An aspartate on one helix of the target offers its side chain to a run of three backbone positions in the binder's CDR-H2 loop. The target is V-type ATP synthase subunit D from Haemonchus contortus, and the binder is an antibody Fv. Every structure and binding outcome here is predicted, and nothing is measured.

Target sequence: MSYKLTTPKRRLTYYSGKLETLITRYKAEGLETVMLPDEEKEISHNAARGKLQRLGERVGTIETTTTKIEEKLKDYAEAIDSLAEPSPKDVEDFERYSSRGEDAMSMAFDYTLQLQARIRAFDRRTQASQNILTRAEQNAPQMSP

Starting binder: VH: QVQLKESGPGLVAPSQSLSITCTVSGFSLTSSIVNWVRQPPGKGLEWLGMIIGGKSTVYNSALKSRLSISKDNSKSQVFLKMNSLHTDDTARYYCARDNSPRKDYWGQGTTLTVSS VL: DIQMTQSPASLSASVGETVTITCRASGNIDNKLAWYQQKQGKSPQLLVYYASNLADGVPSRFSGSGSGTQYSLKINSLQPEDFGSYYCQHIDFLPRTFGGGTKLEIK

Here is the predicted structure of the unmutated complex.
């Protein structure tokens, strides 16, 4: 076993697992299923803004963790290059550890697309509510200067 | 979208050298294993070798003395070089991504004919 | 190096039949064997990895089995789209060696 590969494998495993856990936890909390602002339910703009902020924070955390995985994948590839010749185990391990990282990032990308679609839906509904209020203010009788 | 595409010279004379380029998109070469496989007309598949990491390679034992695999991550390209060509090297040459045991991605292949 | 002996070299069967293709390795490969399908004029596609696990998107009518040096690919209830060639490959240590292939023709 090459000692040069121990640290890259450990660090890649850590961030891969962290991303898997984040996605599992976020899905269990159900924020991507949060109801859109609805005029009939009169959801407040402050509540909607709070939900948008939480969704944005999830996207940011996922992106940061994904960047770490990408860095550790690069580190692992460089460690492979430092060997005179990779052993069969080294090839098998590189495939296994790298595929876990790639799979985690792929899952996170799919989830991020859902979050971003949700954020855009909130933005559209929030803008529509503002447009209705603005139009009502423009049509209101002017009684007081 | 993961894609691989091979390009090569098509026709080469015996004793000359072959260079085939695999251009990839939709994934990072840095963290990927890329394999080369060939298939003579009407015959089966033969594994030629792989590149792992930036420069670490493994080759088919029977062909090792004639093969060289390299890559350029900045161009998203993997290169296969084979020296001292024989007519028996006539085949379709594929590059394939070995990223996960559960799913693979192959190029469409490019044909090399070795003939006088 | 490990040699892979695949049989039969060719096989004809009707839609709805069940067929079995076998591979023998010249030494123990510890279930590290893949099966590939290659339709005429197309690139190979992975069907089975580690002897018995279906690759993503592969229909459940395909199954792999075996251990040690003896491995099989079974296709239940053949469909017209199953026509083509099939290859086993030892994916343990290197070099990775393919079997000679089986051409499956649908009657």
């Amino acid at each position: 076993m090459s000692y040069k590969l121990t640290t890259p494998k450990r660090r890649l495993t850590y961030y891969s697992g962290k991303l898997e856990t984040l996605i599992t936890r976020y899905k269990a909390e159900g924020l991507e299923t949060v109801m859109l602002p609805d005029e009939e339910k009169e959801i407040s703009h402050n509540a909607a803004r709070g939900k948008l902020q939480r969704l944005g924070e999830r996207v940011g955390t996922i992106e940061t963790t994904t960047t770490k995985i990408e860095e550790k994948l690069k580190d692992y590839a460089e460690a492979i290059d430092s060997l005179a010749e990779p052993s069969p185990k080294d090839v098998e391990d590189f495939e296994r550890y790298s595929s876990r990282g790639e799979d985690a990032m792929s899952m996170a990308f799919d989830y991020t697309l859902q979050l971003q679609a949700r954020i855009r839906a909130f933005d559209r509904r929030t803008q529509a509510s503002q447009n209705i209020l603005t139009r009502a203010e423009q049509n209101a009788p002017q009684m007081s200067p | 979208q993961v894609q691989l595409k091979e390009s090569g010279p098509g026709l080469v004379a015996p004793s000359q050298s072959l260079s085939i380029t695999c251009t990839v998109s939709g994934f990072s070469l840095t963290s990927s294993i890329v394999n080369w496989v060939r298939q003579p007309p009407g015959k089966g598949l033969e594994w030629l070798g792989m590149i792992i990491g930036g420069k670490s390679t493994v080759y088919n034992s029977a062909l090792k003395s004639r093969l060289s695999i390299s890559k350029d991550n900045s161009k998203s390209q993997v290169f296969l070089k084979m020296n001292s060509l024989h007519t028996d090297d006539t085949a379709r040459y594929y590059c394939a991504r070995d990223n996960s045991p559960r799913k693979d991605y192959w190029g469409q292949g490019t044909t090399l004919t070795v003939s006088s | 190096d490990i040699q892979m002996t695949q049989s039969p070299a060719s096989l004809s069967a009707s839609v709805g039949e069940t067929v079995t293709i076998t591979c023998r390795a010249s030494g123990n490969i510890d279930n590290k064997l893949a099966w590939y399908q290659q339709k005429q004029g197309k690139s190979p596609q992975l069907l089975v990895y580690y002897a018995s696990n279906l690759a993503d998107g592969v229909p459940s009518r395909f199954s792999g089995s075996g251990s040690g040096t003896q491995y099989s690919l079974k296709i239940n209830s053949l469909q017209p789209e199953d026509f083509g060639s099939y290859y086993c490959q030892h994916i343990d240590f290197l070099p990775r060696t393919f079997g000679g292939g089986t051409k499956l023709e649908i009657k």

Heavy and light chain residues carry the prefixes H: and L:, and target residues have none. Numbering is sequential along each chain. The aspartate is Asp81, and the site spans two helical stretches and the loop between them, Glu85 to Ser87. Each variant is compared with the parent sequence, the best design so far.

Does H:p.Gly53Gln impair predicted binding? Yes, severely, and the parent sequence stands. This CDR-H2 glycine only grazes Ala77, Ile80 and Asp81, and with glutamine no reliable pose emerges. The loop may lie too close to the helix to admit the side chain, or may need glycine's backbone freedom.

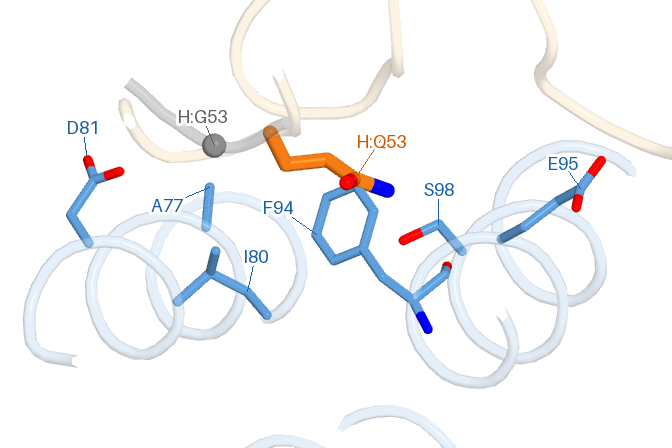
H:p.Gly53Gln laid onto the parent pose near Ala77, Ile80 and Asp81, with the old side chain gray, the new one orange and target residues blue. These views use one predicted model apiece and draw its polar contacts as dashes; only those that persist from model to model count as bonds in the text.

Is H:p.Gly54Tyr likely to harm binding? No, it is likely beneficial, and it joins the parent sequence. Tyrosine keeps glycine's backbone hydrogen bond to Asp81 and adds packing against Ala77 and Glu78. Elsewhere, H:Ser31 gains packing on Glu102 while H:Pro101 leaves Glu95. The ring plausibly helps by covering helix surface that glycine cannot reach.

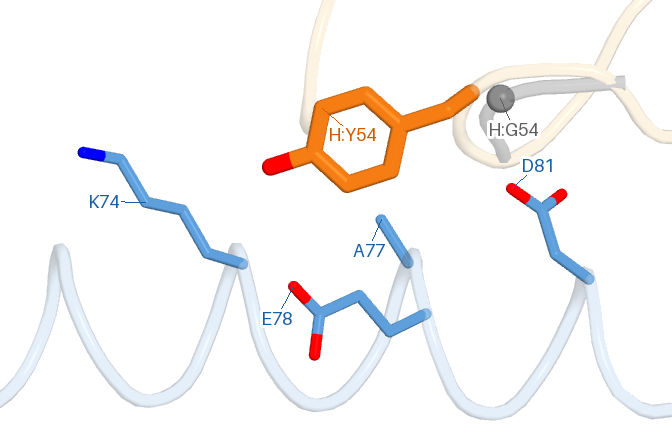
H:p.Gly54Tyr with Lys74, Ala77, Glu78 and Asp81.

What binding outcome is expected for H:p.Ile33Phe? It is likely greatly impaired, so the edit is dropped. In CDR-H1, isoleucine rests against Phe94 and Glu95, whereas the phenylalanine variant has no dependable placement on the target. A rigid ring is probably too bulky here.

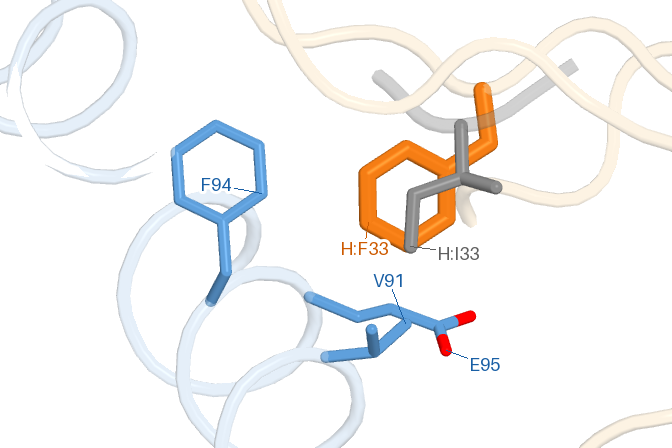
H:p.Ile33Phe with Val91, Phe94 and Glu95.

Imagine a binder differing from the parent sequence only by H:p.Ile33Val: how would its affinity compare? Predicted affinity is higher, and the edit is kept. Valine retains the contacts with Phe94 and Glu95 and adds Val91. Being one carbon smaller while still branched beside the backbone, it may let this hydrophobic patch settle closer.

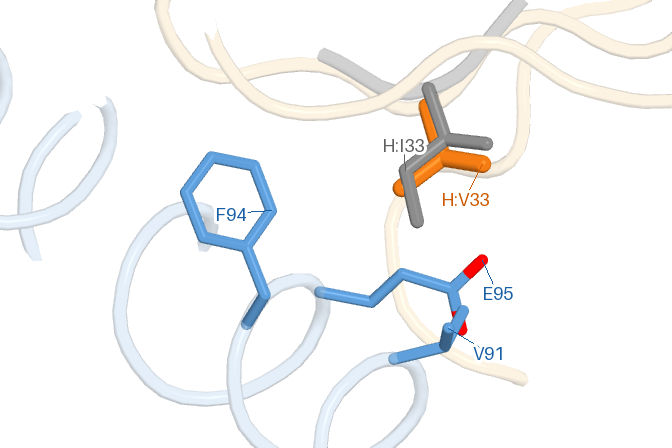
H:p.Ile33Val with Val91, Phe94 and Glu95.

Is modelled binding worse or better with H:p.Ser32Asp? Far worse, so serine stays. This CDR-H1 serine just brushes Phe94, while aspartate puts a negative charge near Glu102. H:Val33 also loses Val91, although L:Arg96 gains a salt bridge with Glu95. Repulsion and disturbed packing probably outweigh that gain.

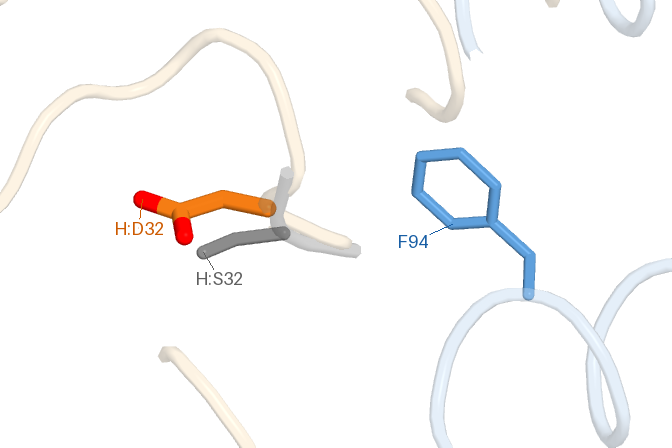
H:p.Ser32Asp with Phe94.

Compared with the parent sequence, does H:p.Ser31Pro improve predicted binding? No, it declines, and the edit is discarded. Both residues lie against Leu73 and Glu102, but only serine hydrogen-bonds to Glu102. Losing that small donor is a likely cost, and proline may also constrain CDR-H1.

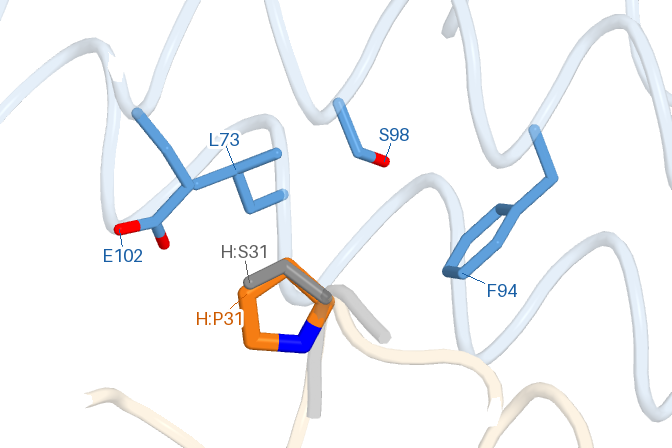
H:p.Ser31Pro with Leu73, Phe94, Ser98 and Glu102.

Does L:p.Arg96Val impair predicted binding? Yes, and arginine is retained. This CDR-L3 residue forms a salt bridge with Glu95 in the starting design, but in the parent sequence it only skims Val91 and Glu95. Valine makes no lasting target contact. Even loosely placed, a positive charge may be useful beside this acidic surface.

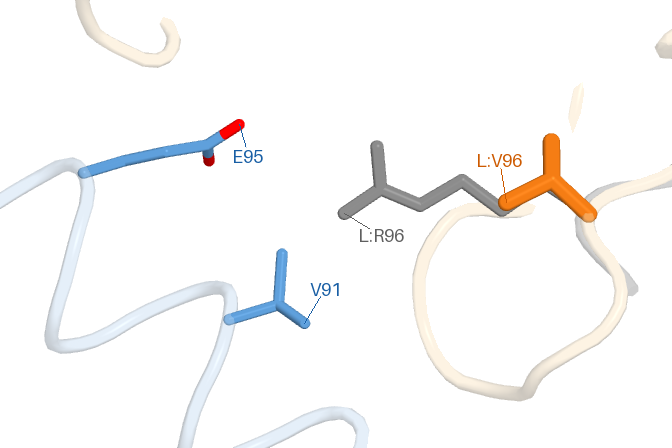
L:p.Arg96Val with Val91 and Glu95.

Is H:p.Ser56Thr likely to harm binding? No, it is likely neutral, and the parent sequence is unchanged. Threonine preserves the CDR-H2 backbone hydrogen bond to Asp81, adds another hydrogen bond to it and packs against Pro86. The contacts do not explain why these additions bring no clear gain.

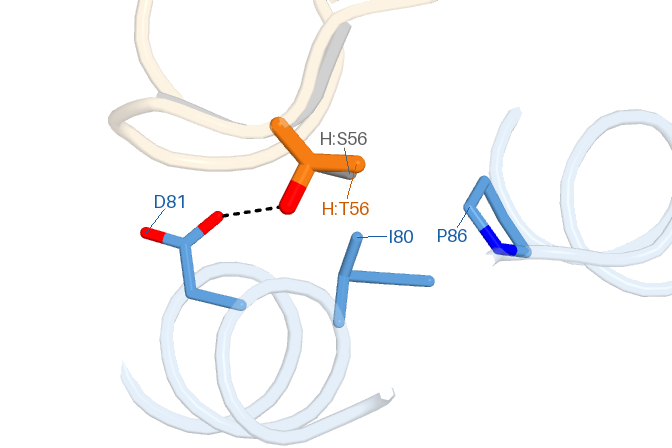
H:p.Ser56Thr with Ile80, Asp81 and Pro86.

What binding outcome is expected for L:p.Leu94Trp? It is likely improved, and the variant becomes the parent sequence. Leucine in CDR-L3 packs only against Pro88. Tryptophan spreads across Ser87, Pro88 and Val91 and hydrogen-bonds to the backbone of Pro86. Its broad indole ring, which carries an NH donor, appears well suited to this proline-rich stretch.

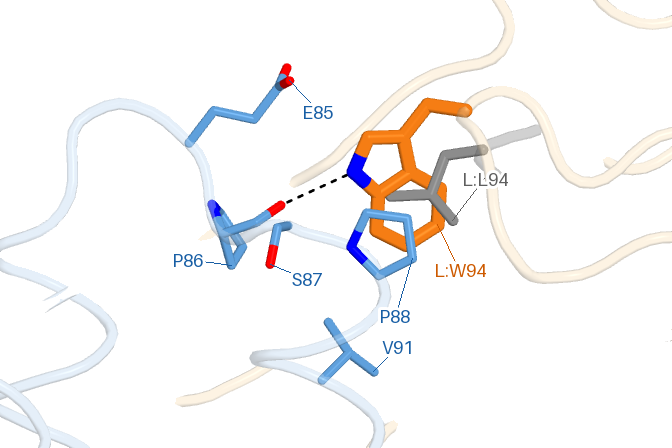
L:p.Leu94Trp with Glu85, Pro86, Ser87, Pro88 and Val91.

Suppose the only change is H:p.Val33Leu: how would affinity compare? Predicted affinity is lower, so valine remains. Leucine holds on to Val91 and Glu95 but loses Phe94. Together with the isoleucine and phenylalanine results, this suggests a tight space that prefers a compact, beta-branched side chain to extra hydrophobic bulk.

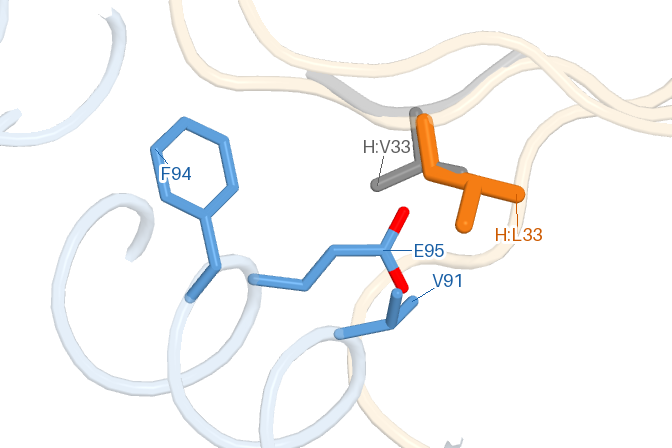
H:p.Val33Leu with Val91, Phe94 and Glu95.

Is modelled binding worse or better with H:p.Asp98Gly? Neither, and the edit is not adopted. The CDR-H3 aspartate lies against Glu95, bringing like charges together, while glycine scarcely reaches it. Relief from repulsion may be offset by lost packing or a looser loop.

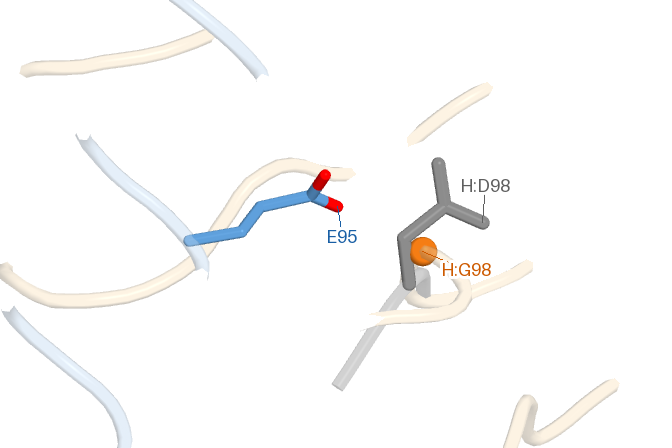
H:p.Asp98Gly with Glu95.

Compared with the parent sequence, does L:p.Tyr50Lys improve predicted binding? No, it is on a par, and tyrosine stays. In CDR-L2, a hydrogen bond to Glu92 becomes a salt bridge with the same residue. The two seem to serve about equally, perhaps because L:Lys32 already supplies a countercharge for Glu92.

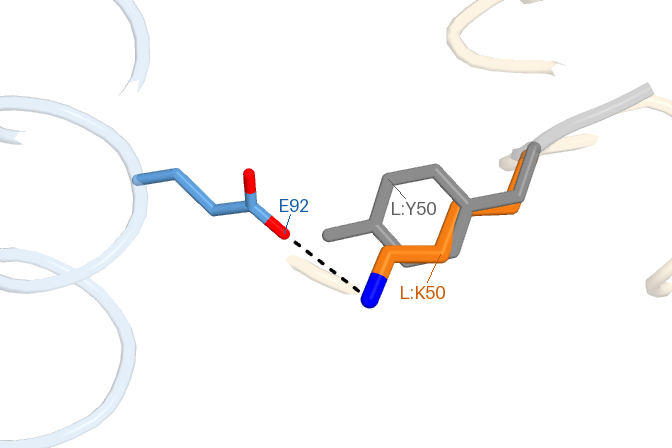
L:p.Tyr50Lys with Glu92.

Does H:p.Val58Tyr impair predicted binding? Yes, greatly, and it is not carried forward. Valine in CDR-H2 rests on Pro86. Tyrosine also reaches Glu85, and H:Ser56 gains a hydrogen bond to Asp81. However, L:Trp94 loses its bond to the Pro86 backbone, H:Val33 loses Val91, and H:Ser31 loses its packing on Glu102. Such scattered losses suggest that the ring shifts the whole binder.

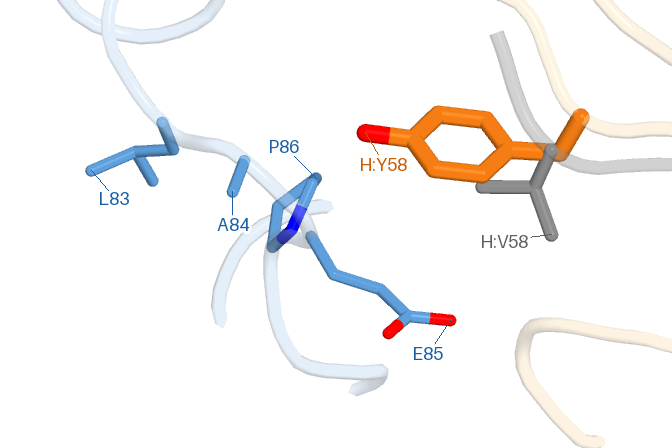
H:p.Val58Tyr with Leu83, Ala84, Glu85 and Pro86.

Is H:p.Ser31Arg likely to harm binding? Yes, it is likely harmful, so serine is kept. Arginine still packs against Leu73 and Glu102 and replaces serine's hydrogen bond with a salt bridge to Glu102. The contacts alone do not account for the decline. Since proline also fares worse, the position may need a side chain that is both small and able to donate a hydrogen bond.

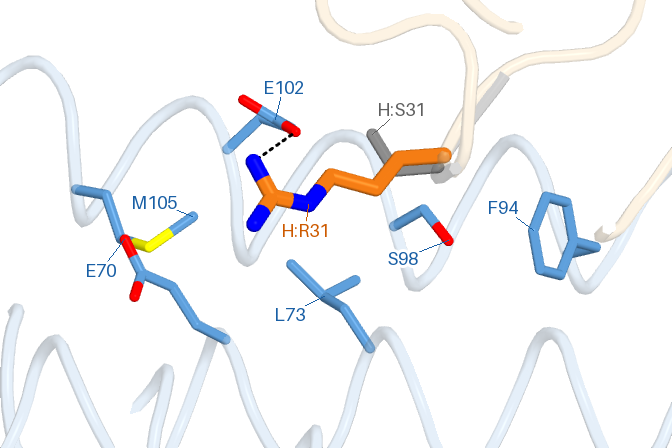
H:p.Ser31Arg with Glu70, Leu73, Phe94, Ser98, Glu102 and Met105.

What binding outcome is expected for L:p.Ile91Phe? It is likely comparable, and isoleucine remains. Both side chains make only glancing contact with Pro88, so this CDR-L3 position probably lies too far from the target for the added ring to matter.

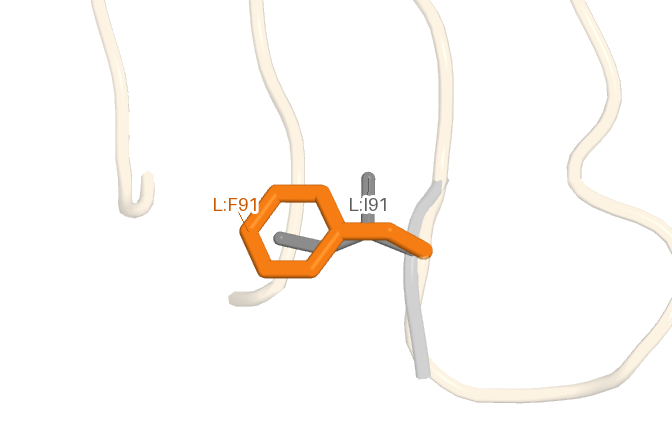
L:p.Ile91Phe, with no target residue near enough to be drawn.

The best design overall carries H:p.Gly54Tyr, H:p.Ile33Val and L:p.Leu94Trp. It is predicted to bind far better than the starting binder, with a confidently modelled interface.

Final binder: VH: QVQLKESGPGLVAPSQSLSITCTVSGFSLTSSVVNWVRQPPGKGLEWLGMIIGYKSTVYNSALKSRLSISKDNSKSQVFLKMNSLHTDDTARYYCARDNSPRKDYWGQGTTLTVSS VL: DIQMTQSPASLSASVGETVTITCRASGNIDNKLAWYQQKQGKSPQLLVYYASNLADGVPSRFSGSGSGTQYSLKINSLQPEDFGSYYCQHIDFWPRTFGGGTKLEIK

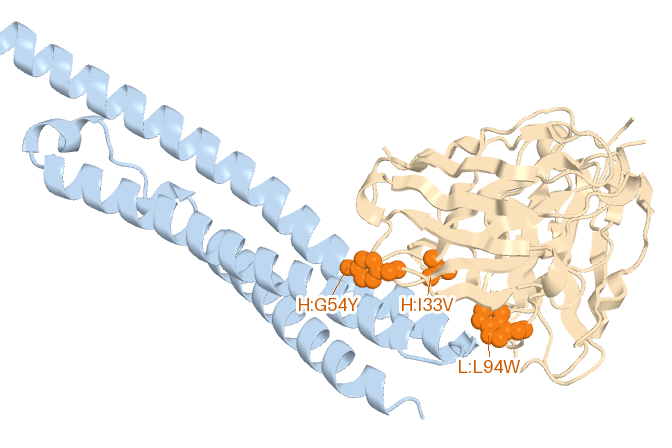
The whole final complex, with the target pale blue, the binder pale orange and the side chains that differ from the start as orange spheres.

For this target, the predictions favor a close hydrophobic fit surrounded by polar contacts. Ile80, Val91 and Phe94 form a patch covered by H:Met50, H:Ile52 and the compact H:Val33. Asp81 takes backbone hydrogen bonds from H:Tyr54, H:Lys55 and H:Ser56, with glycine preferred just before them at H:53. Aromatic rings are favored in two places: tyrosine at H:54 over Ala77 and Glu78, and tryptophan at L:94 along Pro86 to Val91. Among the glutamates, Glu102 prefers the small hydroxyl of H:Ser31, Glu92 accepts either tyrosine or lysine at L:50, and the area around Glu95 favors keeping L:Arg96.

The predictions argue against anything larger than valine at H:33, glutamine at H:53, tyrosine at H:58, proline or arginine at H:31, and a negative charge at H:32. An added contact or salt bridge does not ensure better predicted binding, and the favored edits are those that extend the packing while leaving the main anchors in place.